Editing a nanobody against a bacterial EF-Ts domain protein

The target was the translation elongation factor EFTs/EF1B dimerisation domain-containing protein from a Xanthomonadales bacterium.

Target sequence: MSRPSAPALRYREAYVHENRIGVLVEFALESEFTMRIDAFGELARQVAMQIAATDPSSLEALLEQAWLRAPERSVATHIGQVGAVLQERLEIARFIRWG

Starting nanobody, numbered sequentially along its chain: QVQLQESGGGLVQAGGSLRLSCAASGTTVSENVSGWYRQAPGKERELVASIVRWIFTDYADSVKGRFTISRDNAKNTVYLQMNSLKPEDTAVYYCAVWRISRGPTREQYVYWGQGTQVTVSS

Co-folded model of the target and the binder:
């Protein structure tokens, strides 16, 4: 079975830590309404902060990390859980970390 | 082998203060993520505060401004200063340390202490 194409909309979150570390992370999602929901905004910020803290070597590595606020689950699992609550298909498309 | 030894819990009146300590051996707290979590009866374990290497600290909304996480690298010890305690802070408090992974394989090197009871009476 072929995988469905990625969601079409993009949301970008930036995080800069004490002028030393910069992160830009891009989420793929289906609904503009989701971009305005506090729960999604908090997820986006937390993912950016985790990238800043852990310097993952790749998207695959990030998705397999323990989620810092709830280390019993992976980053991927946490994103999936938030997506399920919001009835939204959420994916990380890409990120960059400078620092 | 990693061991975490918690201390400092107890019974305290509302408005009071406690300081929890977590002495670590077999791992270096300054190179990892260290945190305090708590679990009240019938509830999930939740983050209270974490300190990530030299980069940042994170707090649950319910404790911001009242609790402070800190670290003494020479003693390899993580602290939680709890001020203005409320009855809803009553829980078993756990120290945790885990290794940050950069690779594609998720690492579950999360080490937990045995827990220390904090009880806040009204």
């Amino acid at each position: 079975m072929s995988r469905p194409s990625a969601p079409a909309l993009r949301y970008r979150e930036a995080y800069v830590h004490e002028n030393r570390i910069g992160v830009l992370v891009e989420f793929a999602l289906e609904s503009e309404f989701t971009m305005r929901i506090d729960a999604f905004g908090e997820l986006a910020r937390q993912v950016a902060m985790q990238i800043a803290a852990t310097d993952p070597s790749s998207l695959e590595a990030l998705l397999e990390q323990a989620w810092l606020r709830a280390p019993e689950r992976s980053v991927a699992t946490h994103i999936g859980q938030v997506g399920a609550v919001l009835q939204e298909r959420l994916e990380i498309a890409r990120f960059i970390r400078w620092g | 082998q990693v061991q975490l030894q918690e201390s400092g819990g107890g019974l305290v009146q509302a408005g009071g203060s406690l300081r929890l300590s977590c002495a670590a051996s077999g791992t270096t707290v300054s190179e990892n993520v260290s945190g305090w979590y708590r679990q009240a009866p019938g509830k999930e374990r939740e983050l209270v505060a974490s300190i990530v290497r030299w980069i940042f600290t994170d707090y649950a909304d319910s404790v911001k401004g009242r609790f402070t996480i800190s670290r003494d690298n020479a003693k390899n010890t993580v602290y939680l200063q709890m001020n203005s305690l409320k009855p809803e802070d009553t829980a078993v408090y756990y120290c945790a340390v885990w290794r940050i992974s950069r690779g594609p394989t998720r690492e579950q090197y999360v080490y937990w202490g045995q827990g220390t009871q904090v009880t806040v009476s009204s």

Every structure here is a computed model, and every binding outcome is a prediction drawn from those models.

The first variant combined I to G at position 55, in the nanobody's CDR2, with W to Y at position 98, in CDR3. I55 had rested against target H17, I21 and A53, with a backbone hydrogen bond to H17, while W98 lay against target P71. The variant underperformed the starting design, its parent, in silico. It could not be placed reliably on the target, so neither edit could be singled out.

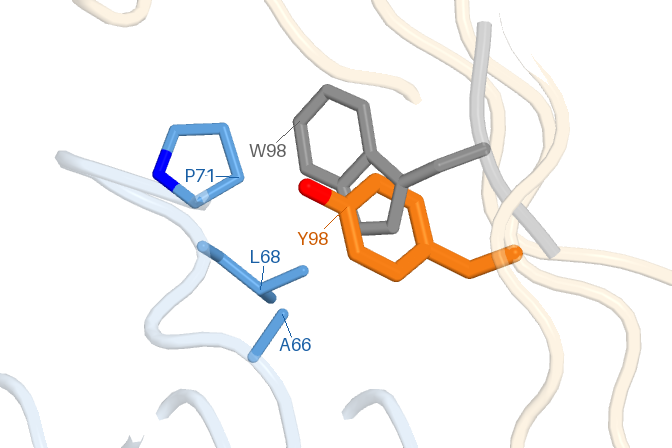
W to Y at position 98 near target A66, L68 and P71, with the old side chain in gray, the new one in orange and target residues in blue. Here and below, any dashes link polar atoms that lie close in one sampled model; a bond that most other predictions lack is treated as absent in the text.

Next came R to L at position 102. This CDR3 arginine had formed a salt bridge with target D55 and hydrogen bonds with D55 and S57. Predicted binding stayed about the same, and the parent was kept. Leucine found no lasting contact, and binder P104 left target E60, while binder F56 picked up target Y15. The arginine's polar network was apparently less important than it looked.

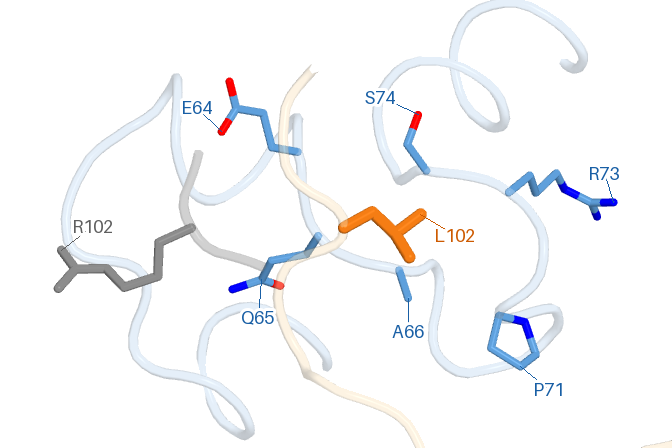
R to L at position 102, with the old binder overlaid on the new pose near target E64, Q65, A66 and P71.

I to G at position 55 was then paired with R to K at position 106 in CDR3. I55 still lay on target H17, I21 and A53, and R106 leaned on target E64, hydrogen bonding to it through its own backbone. The pair was expected to hurt binding and was dropped. Again no dependable pose emerged. The shared glycine was a natural suspect, though it had not been tested alone.

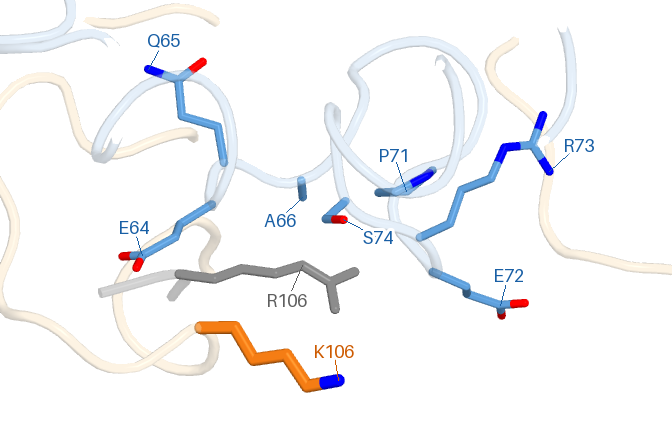
R to K at position 106, near target E64, Q65 and A66.

D to E at position 58 lengthened a CDR2 side chain that formed a salt bridge with target R69. The variant performed much like the parent in silico and was not adopted. Glutamate made the same bridge, suggesting that either acid could reach the arginine.

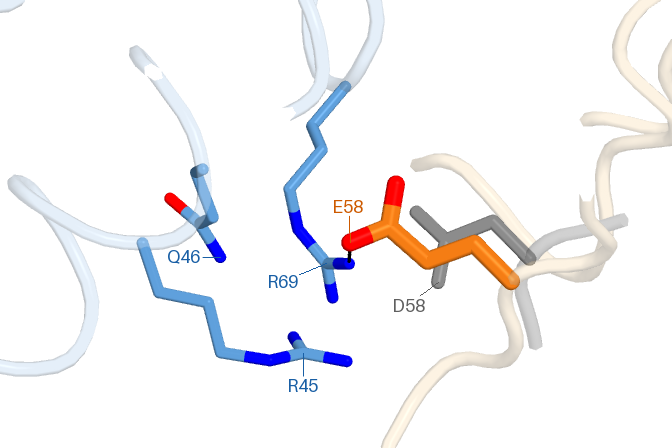
D to E at position 58, with target R45, Q46 and R69.

The following variant carried F to W at position 56 and P to E at position 104. F56, in CDR2, had sat against target H17, M49 and A53, and P104, in CDR3, against target E60. Together the edits made no real difference to predicted binding, so the parent stayed. Tryptophan spread onto target Y15 and A52 as well, but the pose shifted, E104 only grazed target S57, and binder R102 lost its salt bridge and some hydrogen bonds. Gains and losses may have cancelled.

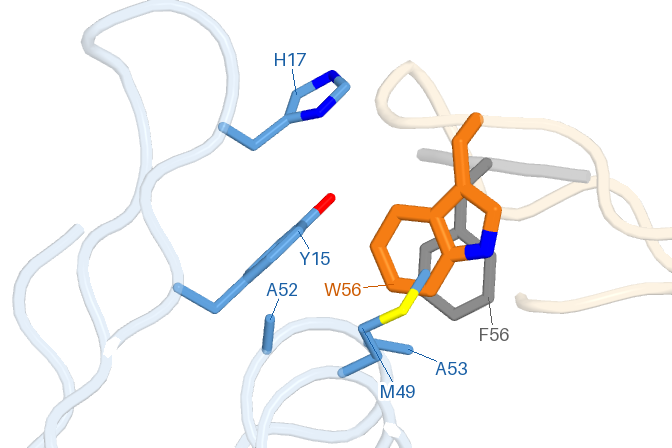
F to W at position 56, among target Y15, H17, M49, A52 and A53.

Q to R at position 108 replaced a CDR3 glutamine that just brushed target A66. This variant outperformed the parent by a wide margin in silico and took its place. The arginine settled against target E64, where a long, positive side chain plausibly suited the acidic surface, although no salt bridge appeared. Elsewhere, binder T105 gained a backbone hydrogen bond to target E64, binder V110 reached target P71 and binder R102 leaned on target S57, while binder I55 drew away from target H17 and I21. The benefit may have come from CDR3 seating better as a whole.

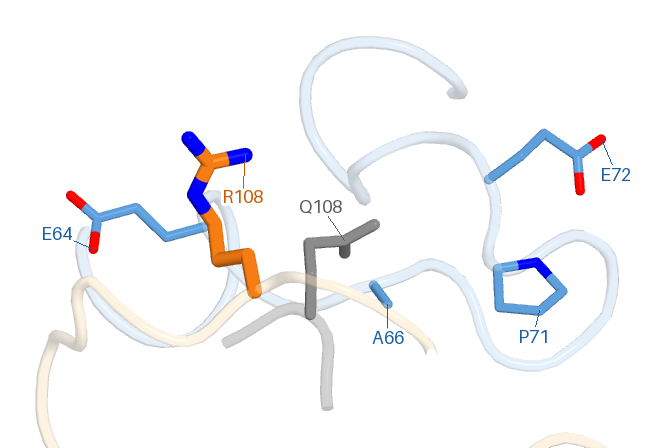
Q to R at position 108, with target E64, A66, P71 and E72.

G to R at position 103 and Y to K at position 109 followed, both in CDR3. G103 had skimmed target S57 and A61, and Y109 had no consistent partner. The edits were expected to help binding, and both were carried forward. R103 skimmed the same residues and K109 remained free, so the contacts did not explain the gain. Added positive charge may have suited a target surface bearing D55, E60 and E64.

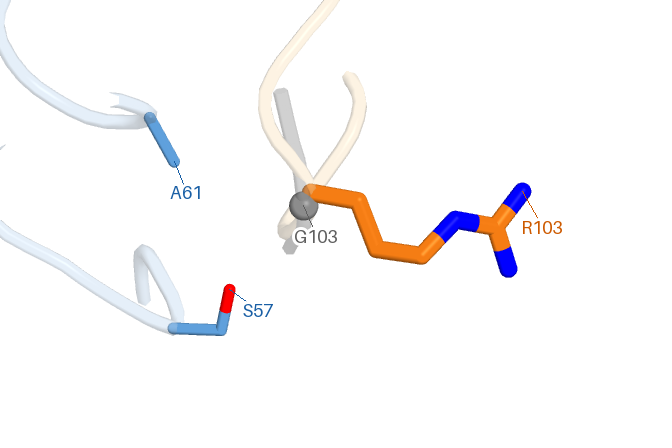
G to R at position 103, beside target S57 and A61.

I to G at position 55 was then tried alone. In this parent, the isoleucine made only glancing contact with target H17 and R20. The variant outperformed the parent in silico and replaced it. Glycine made no stable contact, but its neighbor, binder W54, now lay against target H17 and I21 and hydrogen bonded to the backbone of target A53. Binder F56 lost target A52, and binder R108 stopped resting on target E64. Glycine's small size and flexibility probably let the tryptophan move in. The earlier losses involving this edit could have reflected its partner edits, or a parent in which I55 still had work to do.

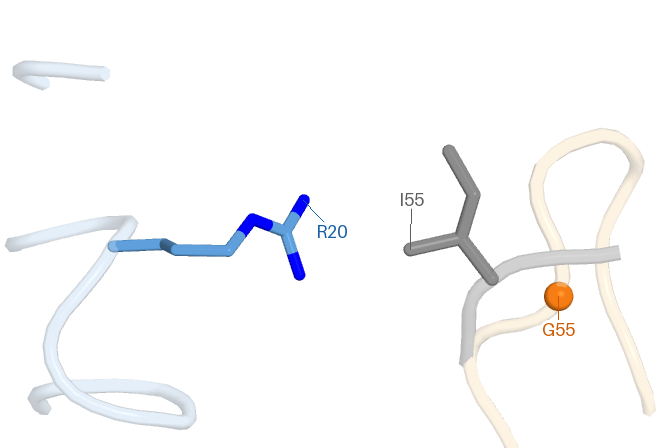
I to G at position 55, near target R20.

Another variant made W to L at position 54 and F to L at position 56. W54 had contacted target H17, I21 and A53, and F56 had covered target Y15, H17, M49 and A53. In silico it fell far below the parent and was discarded. L54 merely grazed target R20 and R97. L56 touched target H17, I21, A52 and A53 but missed Y15 and M49. Leucines likely could not cover this patch as the broad rings had, and they lacked tryptophan's hydrogen-bonding ring nitrogen.

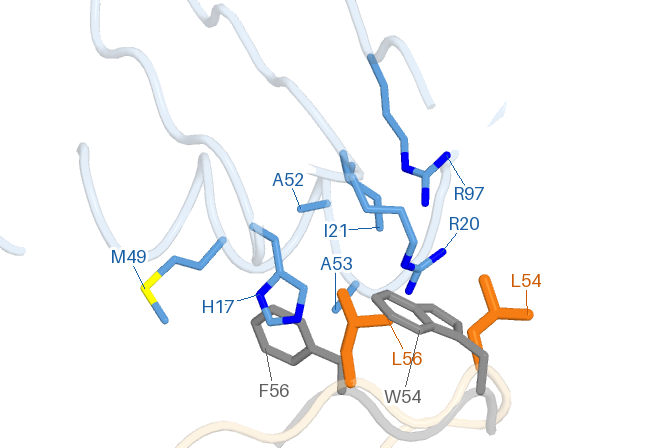
W to L at position 54 and F to L at position 56, with target H17, R20, I21, M49, A53 and R97.

Y to R at position 59 changed a CDR2 residue whose backbone hydrogen bonded to target R69. Predicted binding hardly moved, and the parent was retained. R59 made only faint contact with R69, and binder D61 no longer sat near the like charge of target E42. That relief may have offset the lost bond, or neither mattered much.

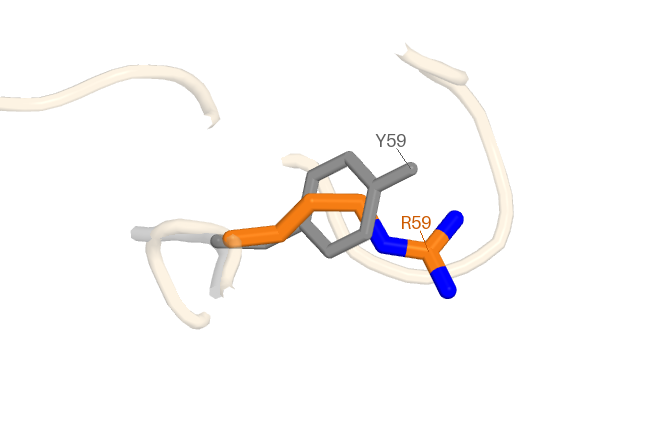
Y to R at position 59, with no target residue close enough to draw.

V to Y at position 33, in CDR1, came with R to K at position 108. V33 had rested on target L68. R108 by now hydrogen bonded to the backbone of target E64 and lay along target Q65, A66 and S74. The combination was expected to hurt binding badly and was set aside. Y33 still met L68, but K108 kept only a light touch on the arginine's partners. Backbone hydrogen bonds from binder Y59 to target R69 and binder S101 to target Q65 also vanished. Lysine may have been a poor substitute for arginine's flat guanidinium group, or the bulky tyrosine may have displaced the loops.

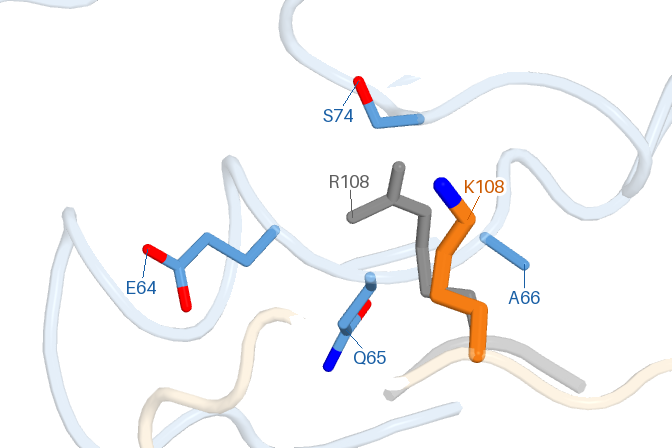
R to K at position 108, with target E64, Q65, A66 and S74.

Next were F to I at position 56 and T to R at position 105. F56 had spanned target Y15, H17, M49 and A53, while the backbone of T105, in CDR3, bonded to target E64. This variant underperformed in silico, leaving the parent in place. R105 preserved the bond, but I56 held only H17 and A53, and binder W54 lost its hydrogen bond and its contacts with target H17 and I21. That pointed toward the missing ring at 56, without proving it.

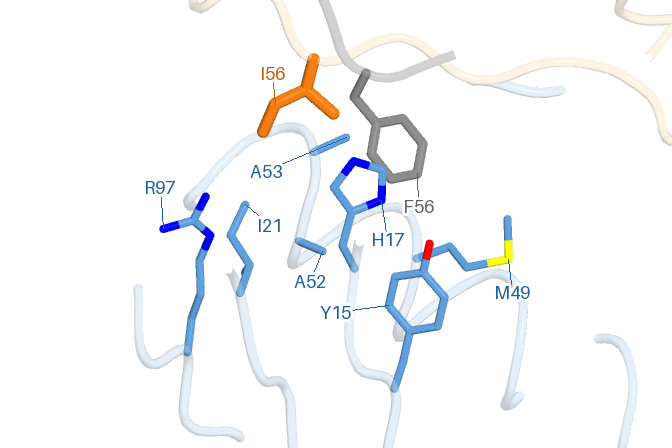
F to I at position 56, with target Y15, H17, I21, M49 and A53.

W to F at position 98 was combined with T to S at position 105. W98 had been lying against target A66, L68 and P71, and T105 bonded to target E64 through its backbone. The result outperformed the parent in silico, and both edits were kept. The smaller residues made the same contacts, while binder R108 let go of target A66. Phenylalanine may have fitted that nonpolar patch more comfortably, but the contacts offered no clear reason to credit either edit.

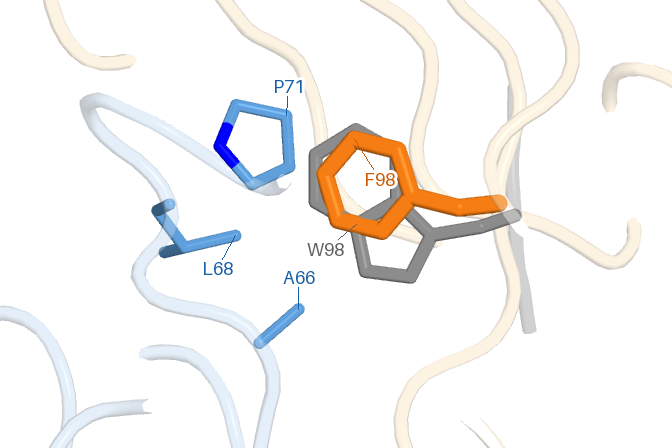
W to F at position 98, against target A66, L68 and P71.

V to E at position 33 and Y to Q at position 59 altered the valine on target L68 and the tyrosine whose backbone bonded to target R69. The variant was roughly level with the parent in silico and was not taken forward. Both new residues only brushed those partners. Binder F98 lost target A66, while binder R108 gained a hydrogen bond to the backbone of target E64. Neither original contact seemed essential.

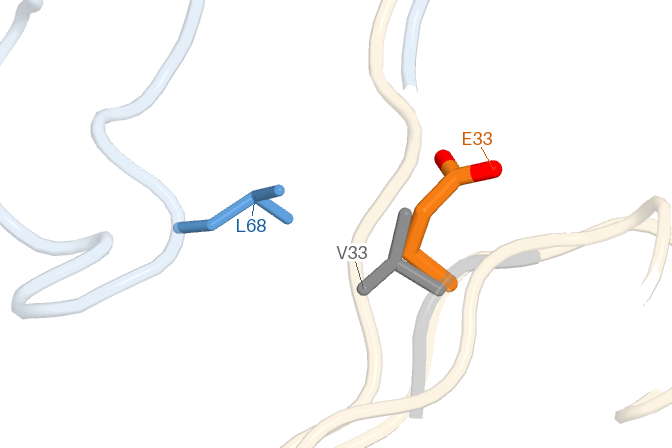
V to E at position 33, near target L68.

V to D at position 52, in CDR2, was paired with F to W at position 98. V52 had lightly touched target A53 and L68, and F98 had covered target A66, L68 and P71. A large loss of binding was predicted, and the parent stood. D52 pressed against A53, and W98 kept only L68. Binder W54 lost target I21 and its hydrogen bond to target A53, and binder V33 lost target L68, despite some new contacts elsewhere. Since earlier parents had tolerated W98, the likelier cause was placing aspartate's charge against a nonpolar surface.

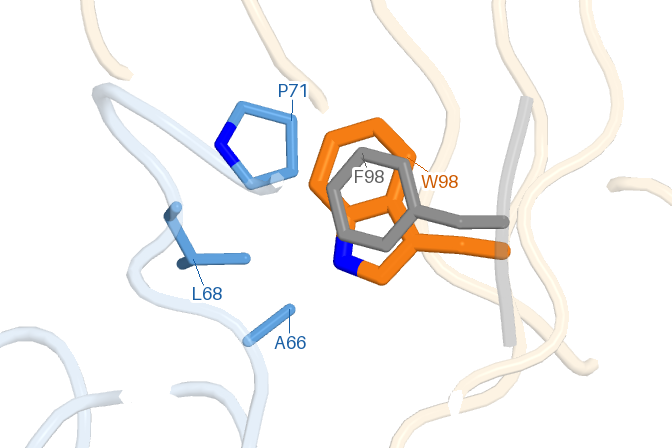
F to W at position 98, with target A66, L68 and P71.

Y to D at position 59 also replaced the tyrosine whose backbone bonded to target R69. It was expected neither to help nor to hurt, and the parent remained. Aspartate scarcely reached R69 and formed no salt bridge. With positive, neutral and negative replacements all tolerated, this side chain seemed to matter little.

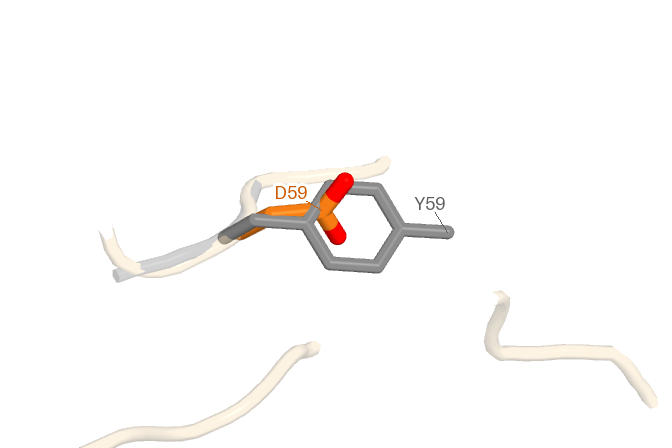
Y to D at position 59, with no target residue within drawing range.

The best design overall was the variant that introduced F98 and S105, and it also carried G55, R103, R108 and K109. It far outperformed the starting nanobody in silico, with a confidently modeled interface.

Final sequence: QVQLQESGGGLVQAGGSLRLSCAASGTTVSENVSGWYRQAPGKERELVASIVRWGFTDYADSVKGRFTISRDNAKNTVYLQMNSLKPEDTAVYYCAVFRISRRPSRERKVYWGQGTQVTVSS

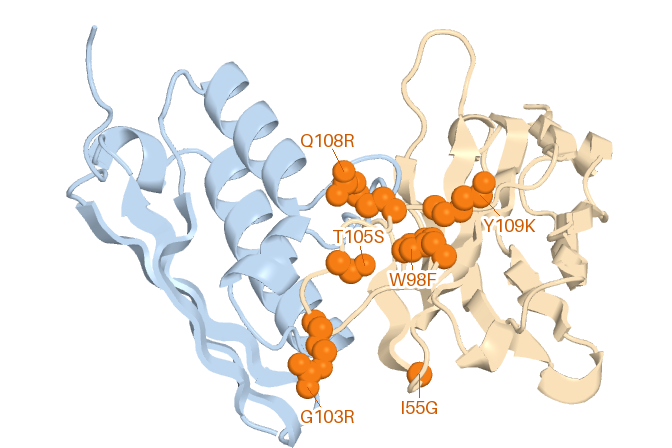
The whole final complex, with the target in pale blue, the binder in pale orange and the side chains that differ from the start as orange spheres.

For this target, the predictions favored aromatic rings at binder positions 54 and 56, covering target Y15, H17, I21, M49 and A53, with glycine between them once R108, R103 and K109 were present. Arginine at binder position 108 gave the largest gain from a single edit, and more positive charge in CDR3 was also favored. Target A66, L68 and P71 suited nonpolar or aromatic partners, supplied by binder F98 along with Y37, I100, V110 and W112. Either acid at binder position 58 paired with target R69. Binder position 59 was permissive, and the salt bridge from binder R102 appeared dispensable, at least in the starting design.

The predictions argued against trading the CDR2 rings for aliphatic side chains, putting aspartate at binder position 52, and combining lysine at 108 with tyrosine at 33. Each of those warnings came from paired edits, so the blame on any one residue remained an inference.